# Mutations in a minibinder against a TIGR03757 family protein

The target is a TIGR03757 family integrating conjugative element protein from Halieaceae.

Target sequence: MSPGAYVMRSALFFLLYIHTLAAQAAEGTVWVFTADRLPPLQHVDQADRLFVLDHADNALRRLSFPHPGSEAAARDKALLIIQSPRGQAAIARMRQSAEATTVAWMHGIEKLPAILVDEQYVVYGVFDVAAAVDQIARYRDAR

Starting binder sequence: MKTDKEKEVEKILKEQKKELNDKLEDVLFKIAVSDDDDDIKKYRKKILKIVNDYPKDQFEKVVNILKS

Backbone model:
């Protein structure tokens, strides 16, 4: 079996994996990748999807657990906090960070911020979503 | 139209999302019950590692199942 056959089979599995992940993502024309540590983007309301890659770090820093005097009290308090709306929001942010990292990795996103249009055209380092979309539209029209 | 392989990958991805949620809750519980600052620091690093490794771990599991 030739080396080319091994590469082709691996690429097919990678493409199936990417295709299935894309089918789970919300359909949209404008996807925005950013981080909480970066300055806010302008016109983010034009994004169909927003992926924030560092939500987990911020969510983790916000959760603080004072230590009660006994192990039984600590376990009860831990369950209460985890089941609370604030605890569930933090867990959701951690999940969202993992999912955002997956989408970014899948689409080869190399820098932040990134604005991806139609899963095909990317602009890096532009903090205005409307400007990036216009830039991509002009590029596509000039072709 | 979905093939049998696409259905298998969807099942794996659903299972991986559940596993991710369960792992995060488990480590958060360990943080919440711990009174040792060194253990808490270790578990905080574990959460960040779980999040950062998730794409590669998911991809490897999908590829391994599709090869079998």
């Amino acid at each position: 079996m030739s080396p080319g056959a091994y590469v082709m089979r691996s690429a097919l599995f990678f493409l199936l994996y990417i295709h299935t992940l894309a089918a789970q993502a919300a359909e949209g024309t404008v996807w925005v990748f950013t981080a909480d540590r970066l300055p806010p983007l302008q016109h983010v309301d034009q994004a169909d999807r927003l992926f924030v890659l560092d939500h987990a770090d911020n969510a983790l820093r916000r959760l603080s657990f004072p230590h009660p005097g006994s192990e039984a009290a600590a376990r009860d308090k831990a369950l209460l906090i985890i089941q609370s709306p604030r605890g569930q929001a933090a867990i959701a942010r951690m999940r969202q960070s993992a999912e955002a990292t997956t989408v970014a990795w899948m689409h080869g996103i190399e820098k932040l911020p990134a604005i991806l249009v139609d899963e095909q055209y990317v602009v890096y380092g532009v903090f205005d979503v409307a400007a990036a979309v216009d830039q991509i539209a002009r590029y596509r029209d000039a072709r | 139209m979905k093939t049998d392989k696409e259905k298998e990958v969807e099942k794996i991805l659903k299972e991986q999302k559940k596993e991710l949620n369960d792992k995060l809750e488990d480590v958060l519980f360990k943080i919440a019950v711990s009174d040792d600052d060194d253990d808490i620091k270790k578990y905080r690093k574990k959460i960040l590692k779980i999040v950062n490794d998730y794409p590669k771990d998911q991809f490897e599991k999908v590829v391994n199942i599709l090869k079998s």

All structures and outcomes described here are computed predictions, not experimental measurements.

## 1. Valine 51 to leucine

Binder Val51, in helix 2, rests against target Ala56, Ser97 and Ala98. Applied to the starting design, mutation to leucine is predicted to disfavor binding and is not kept. The variant has no reliable pose. In this background, the larger side chain may fit poorly against these small residues.

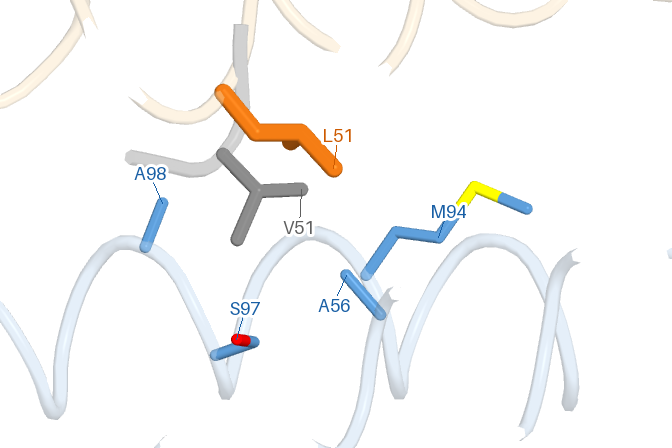
Valine 51 to leucine, with the old side chain gray, the new one orange, and target Ala56, Met94, Ser97 and Ala98 blue. In every panel, a dashed line is a polar contact in that particular model; the text goes by what most predictions agree on, which may be fewer bonds.

## 2. Arginine 44 to tyrosine

Binder Arg44, in helix 2, lies against target Leu60 and hydrogen-bonds to its backbone. According to the structural model, tyrosine here decreases binding, so arginine stays. The new contacts are uncertain, but a rigid ring may be unable to reproduce the flexible arginine's hydrogen bond.

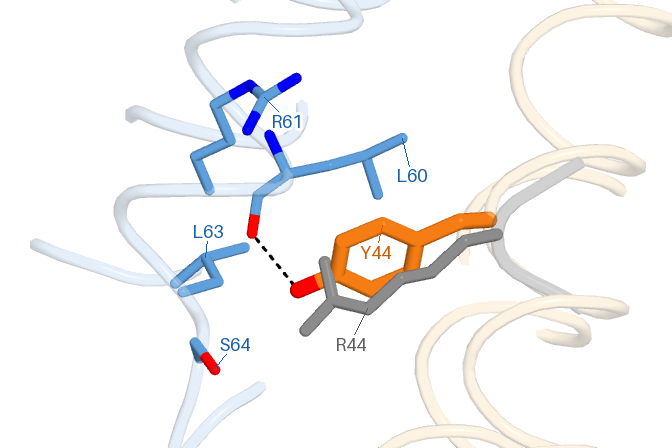
Arginine 44 to tyrosine, with target Leu60, Arg61, Leu63 and Ser64.

## 3. Asparagine 21 to aspartate, glutamine 58 to leucine, lysine 61 to arginine

Binder Asn21 and Gln58 hydrogen-bond to target Arg95 and Tyr17, respectively, while binder Lys61 makes no lasting contact. The prediction marks this variant as probably a worse binder, and it is dropped. Its placement is unresolved. Leucine cannot make glutamine's side-chain hydrogen bond, although any of the mutations could be responsible.

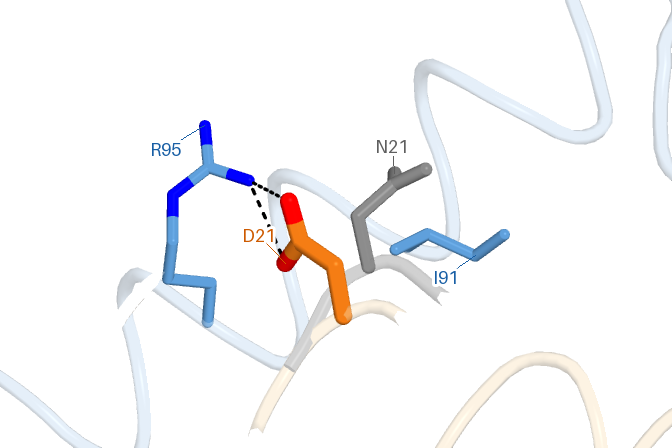
Asparagine 21 to aspartate, with target Ile91 and Arg95.

## 4. Glutamate 25 to isoleucine, arginine 44 to threonine, proline 55 to glutamate

Binder Glu25 touches target Ile91, binder Arg44 meets target Leu60, and binder Pro55 sits against target Thr101, Thr102 and Trp105. Taken together, the mutations appear to disfavor predicted binding strongly and are discarded. No dependable pose emerges. Shortening residue 44 and placing a charge at 55 are both plausible costs.

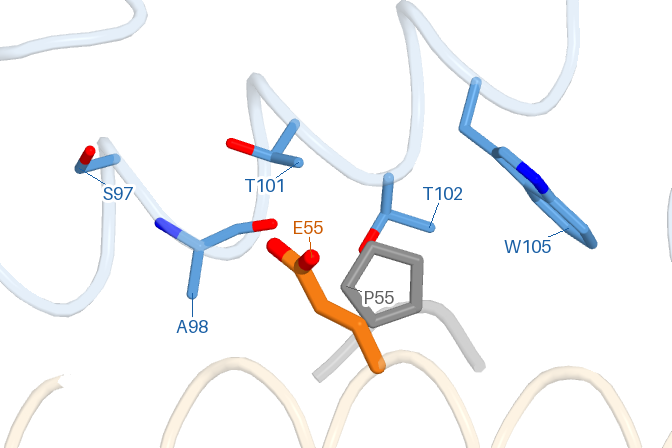
Proline 55 to glutamate, overlaid on the earlier design's pose, with target Thr101, Thr102 and Trp105.

## 5. Glutamate 10 to tyrosine, asparagine 21 to tyrosine, serine 34 to threonine

Binder Glu10 and Ser34 graze target Thr20 and His67, respectively, and binder Asn21 hydrogen-bonds to target Arg95. With these mutations, predicted binding goes down sharply, and the starting design stands. The variant cannot be placed with confidence. A bulky ring at 21 might disrupt the hydrogen bond, but its effect is not isolated.

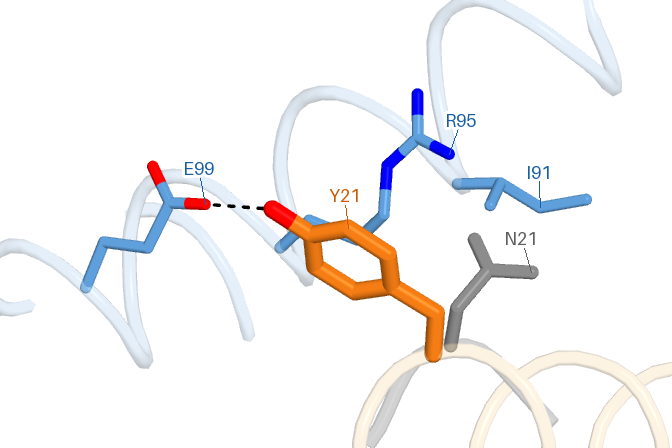
Asparagine 21 to tyrosine, with target Ile91, Arg95 and Glu99.

## 6. Serine 34 to aspartate

Ser34, in the binder's loop, only brushes target His67. In short, the prediction for aspartate is likely worse binding, so serine stays. The pose is uncertain, and so faint an original contact does not explain the loss.

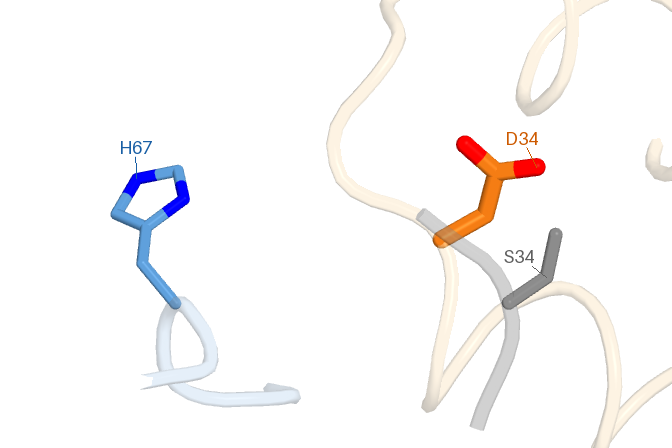
Serine 34 to aspartate, with target His67.

## 7. Lysine 17 to arginine, alanine 32 to glycine, valine 51 to leucine

In helix 1, binder Lys17 scarcely reaches target Glu99, and binder Ala32 rests on target Phe65 and Ala78. Binder Val51 meets target Ala56, Ser97 and Ala98. Applied to the starting design, the mutations strongly favor predicted binding, and this variant becomes the best design so far.

The pose shifts. Binder Arg17 forms a salt bridge with target Glu99 and lies along target Arg95 despite their like charges. Binder Leu51 contacts target Met94, while binder Gly32 only skims the surface. The binder's Glu25 gains contact with target Ile82, its Pro55 with target Ala98, and its Gln58 hydrogen-bonds to target Thr102. Binder Leu28 and Val33 lose target Met94 and Ala74, respectively.

Because leucine 51 alone is unfavorable, the accompanying mutations may permit a pose that accommodates it. No single mutation can be credited.

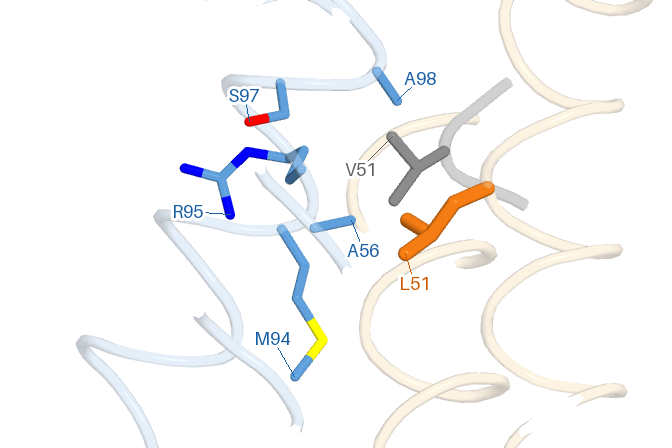
Valine 51 to leucine, with target Ala56, Met94, Arg95, Ser97 and Ala98.

## 8. Leucine 20 to aspartate

Binder Leu20, in helix 1, leans on target Arg95. According to the structural model, aspartate greatly decreases binding, and it is rejected. No clear pose is found. Although aspartate offers an opposite charge, this site probably depends on nonpolar contact with the arginine's long side chain.

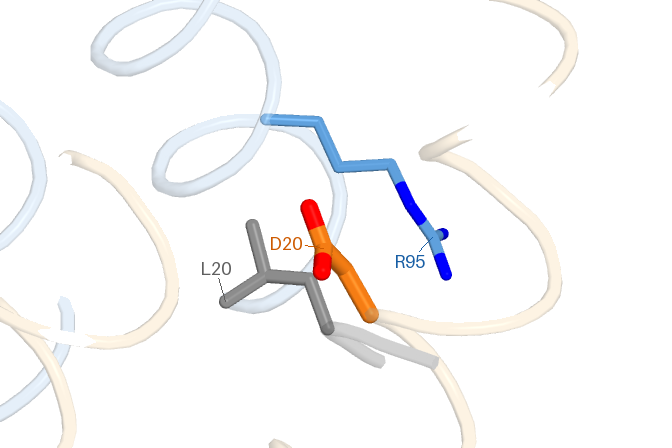
Leucine 20 to aspartate, with target Arg95.

## 9. Isoleucine 31 to methionine

Binder Ile31, late in helix 1, contacts target Phe65. Methionine is computed to be a probably neutral change and is not adopted. It touches the same ring, suggesting that either hydrophobic side chain serves.

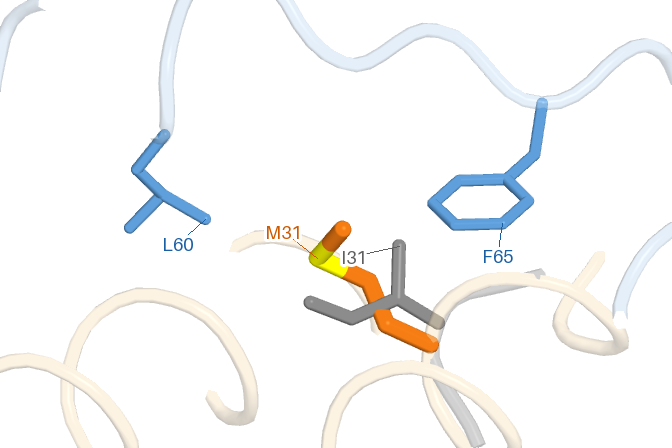
Isoleucine 31 to methionine, with target Leu60 and Phe65.

## 10. Proline 55 to phenylalanine

Binder Pro55, in helix 2, now sits against target Ala98, Thr101 and Thr102. Taken on its own, phenylalanine appears to disfavor predicted binding strongly and is not kept. Its contacts cannot be assigned, but the ring is probably too large for this close approach to the target helix.

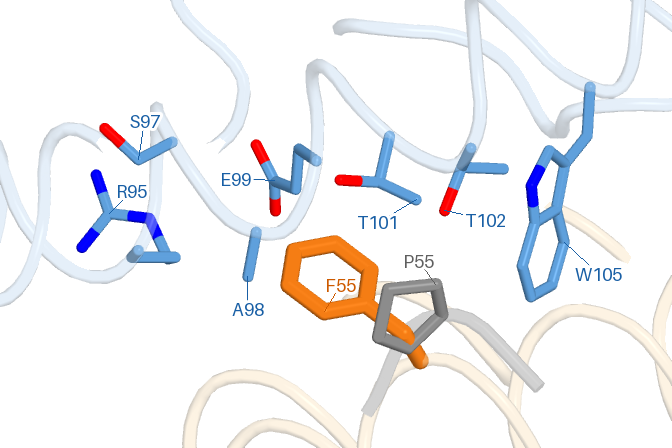
Proline 55 to phenylalanine, overlaid on the earlier design's pose, with target Ala98, Thr101, Thr102 and Trp105.

## 11. Glutamine 58 to tyrosine

Binder Gln58, in helix 2, touches and hydrogen-bonds to target Thr102. With tyrosine, modelled binding goes down steeply, so glutamine remains. The complex has no well-defined arrangement. Tyrosine can also hydrogen-bond, but its ring probably holds the polar group out of position.

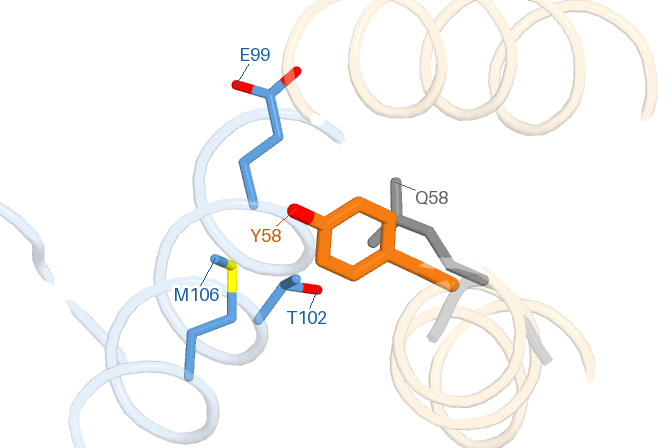
Glutamine 58 to tyrosine, with target Glu99, Thr102 and Met106.

## 12. Arginine 17 to glutamine

Binder Arg17 pairs with target Glu99 and lies against target Arg95. In brief, the prediction for glutamine is likely much worse binding, and arginine is retained. No trustworthy pose results. A neutral amide cannot form the salt bridge, which suggests that this pairing outweighs any repulsion between the arginines.

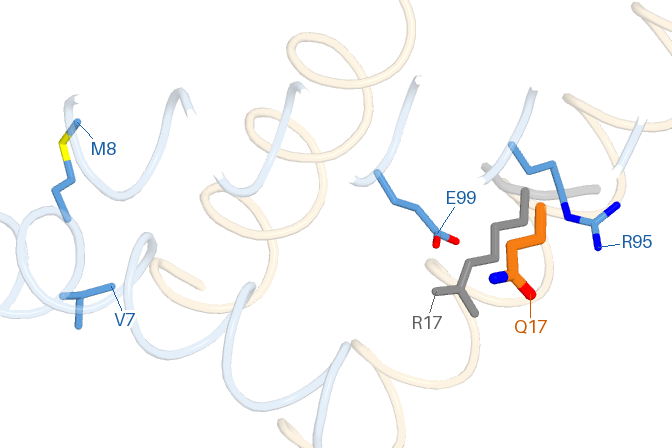
Arginine 17 to glutamine, with target Arg95 and Glu99.

## 13. Glycine 32 to alanine, serine 34 to phenylalanine, valine 63 to lysine

Binder Gly32 skims target Phe65, Ala74 and Ala78. Binder Ser34 makes a backbone hydrogen bond to target His67, and binder Val63 touches target Leu12. Applied to the best design so far, the mutations strongly disfavor predicted binding and are dropped. The binder's position is unresolved. Added bulk at 32 and 34 may crowd the target, though the new charge at 63 could also contribute.

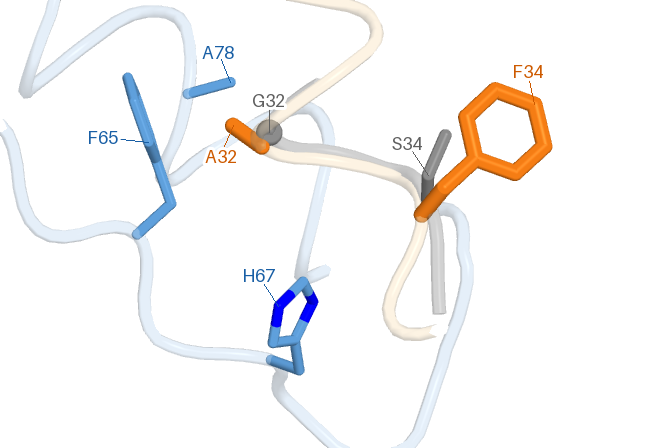
Glycine 32 to alanine and serine 34 to phenylalanine, with target Phe65, His67 and Ala78.

## 14. Proline 55 to serine

Binder Pro55 contacts target Ala98, Thr101 and Thr102. According to the structural model, serine increases binding, making this the best design so far. Binder Ser55 hydrogen-bonds to the backbone of target Ala98 and touches target Thr101 and Trp105. Binder Leu51 also gains contact with target Ala98. Serine seems small enough to fit where phenylalanine does not, while supplying a hydrogen-bond donor that proline lacks.

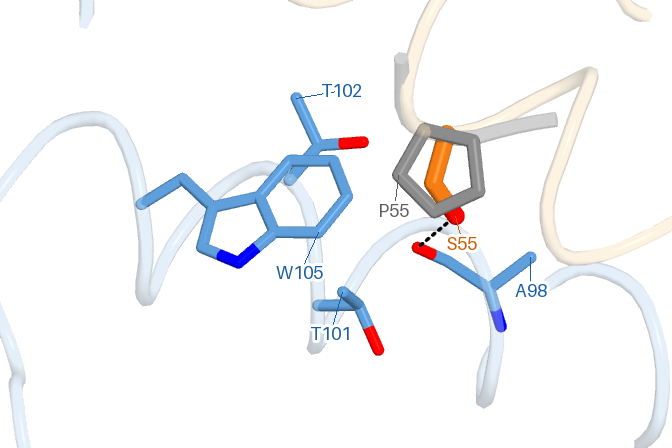
Proline 55 to serine, with target Ala98, Thr101, Thr102 and Trp105.

## 15. Glutamate 6 to asparagine, valine 33 to threonine, aspartate 35 to serine

Binder Glu6 grazes target Thr20. Binder Val33 rests on target Arg75 and makes a backbone hydrogen bond to target His67, which binder Asp35 also touches. The prediction marks the combination as probably neutral, and it is not carried forward. Binder Asn6 has no persistent partner, binder Thr33 keeps target Arg75 without the hydrogen bond, and binder Ser35 brushes target Pro68. The lost contacts apparently contribute little.

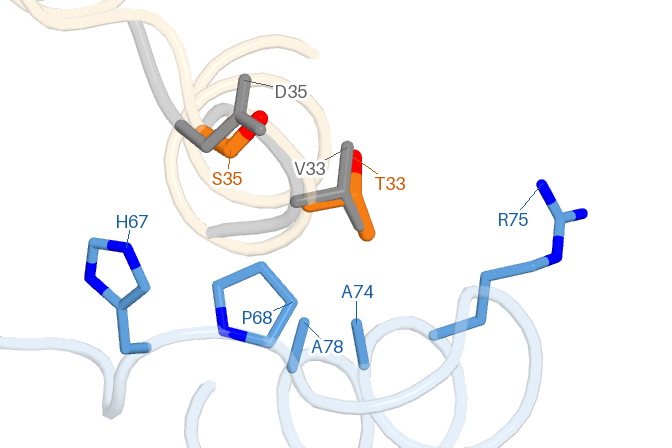
Valine 33 to threonine and aspartate 35 to serine, with target His67, Pro68 and Arg75.

## 16. Valine 63 to leucine

Binder Val63, late in helix 2, has no consistent target contact in the best design so far. Taken on its own, leucine appears binding-neutral in the prediction, so valine stays. The longer side chain reaches target Met106, but this contact may be too peripheral to matter.

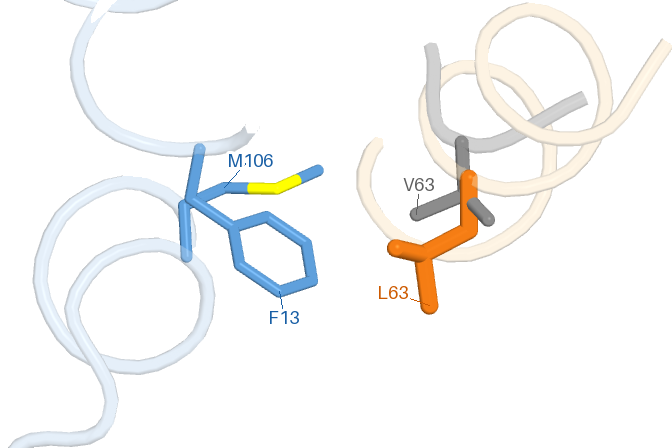
Valine 63 to leucine, with target Phe13 and Met106.

## 17. Leucine 28 to phenylalanine, glycine 32 to leucine, arginine 44 to aspartate

Binder Leu28 nestles among target Leu63, Phe65, Ile82 and Ile91. Binder Gly32 lightly touches the surface around target Phe65 and Ala78, and binder Arg44 lies on target Leu60. With these mutations, predicted binding goes down, and none is kept.

Binder Phe28 adds target Leu60, Ala90 and Met94 but loses target Phe65. Binder Leu32 contacts target Leu63, Phe65, Ala78, Ile81 and Ile82, while binder Asp44 hardly reaches target Leu60. Binder Ile31 trades target Phe65 for Leu60, and binder Leu24 and Ile47 gain target Ile91 and Met94, respectively. Broader hydrophobic contact is thus not enough. The rearranged packing or the weakened contact at 44 may outweigh it.

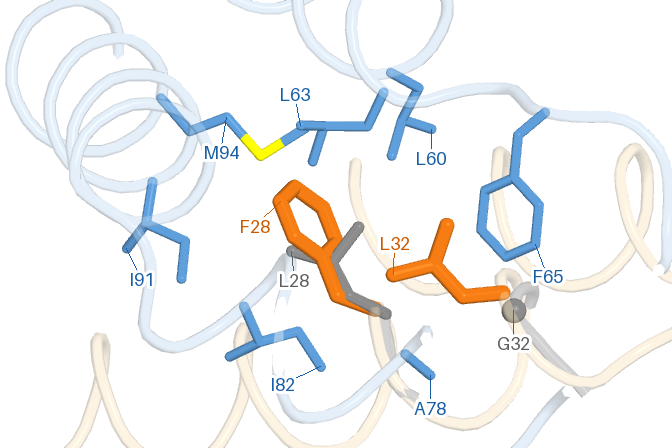
Leucine 28 to phenylalanine and glycine 32 to leucine, with target Leu63, Phe65, Ala78, Ile82 and Ile91.

## 18. Aspartate 35 to serine

Asp35, in the binder's loop, sits against target His67. In short, the prediction for serine is likely no change, and aspartate remains. Serine only grazes the histidine, again suggesting that close contact here is dispensable.

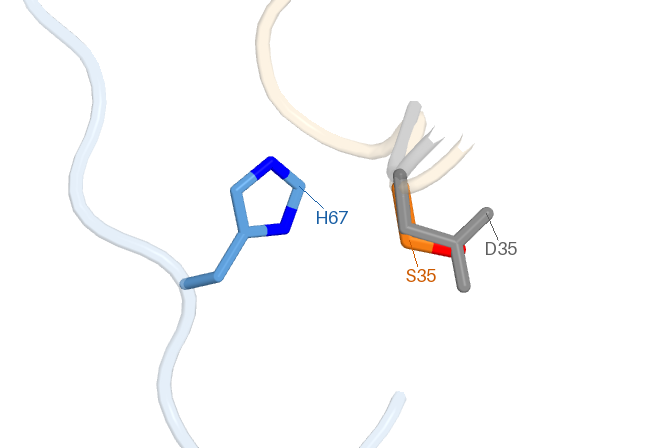
Aspartate 35 to serine, with target His67.

## The final design and what the predictions favor

The best design overall is variant 14, which has a confidently modelled interface and is predicted to bind far better than the start. It carries lysine 17 to arginine, alanine 32 to glycine, valine 51 to leucine and proline 55 to serine.

Final binder sequence: MKTDKEKEVEKILKEQRKELNDKLEDVLFKIGVSDDDDDIKKYRKKILKILNDYSKDQFEKVVNILKS

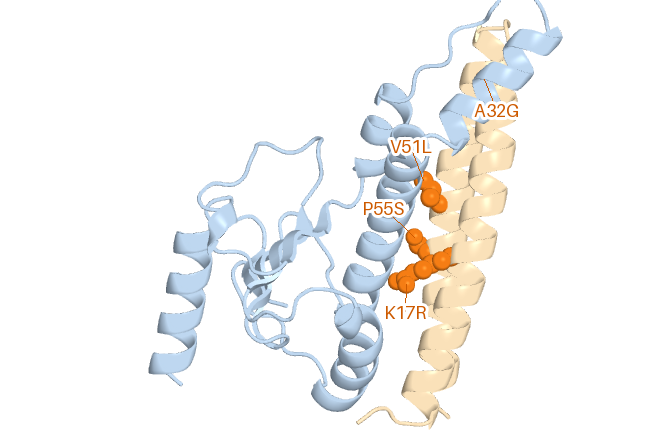
The final complex, with the target pale blue, the binder pale orange and side chains that differ from the start as orange spheres.

The predictions favor a hydrophobic binder face with well-placed polar groups beside it. Binder Leu28, Phe29 and Ile31 cover the target patch around Leu63, Phe65, Ala78 and Ile82, with methionine tolerated at 31. Binder Leu24 and Leu51 meet target Met94, binder Arg44 and Ile47 meet target Leu60, and binder Phe59 covers target Trp105 and Met106.

Along the target helix from Arg95 to Trp105, the favored binder residues are arginine at 17 for a salt bridge, nonpolar leucine at 20, a small hydrogen-bond donor at 55 and glutamine at 58. Glycine at 32 and leucine at 51 are supported only in combination with arginine at 17.

The predictions argue against removing the binder's charge at 17, placing aspartate at 20 or 34, and introducing aromatic rings at 44, 55 or 58. Larger residues at 32 and replacements at 21 also fare poorly, though only tested alongside other mutations. Modest changes at binder positions 6, 33, 35 and 63 make little predicted difference.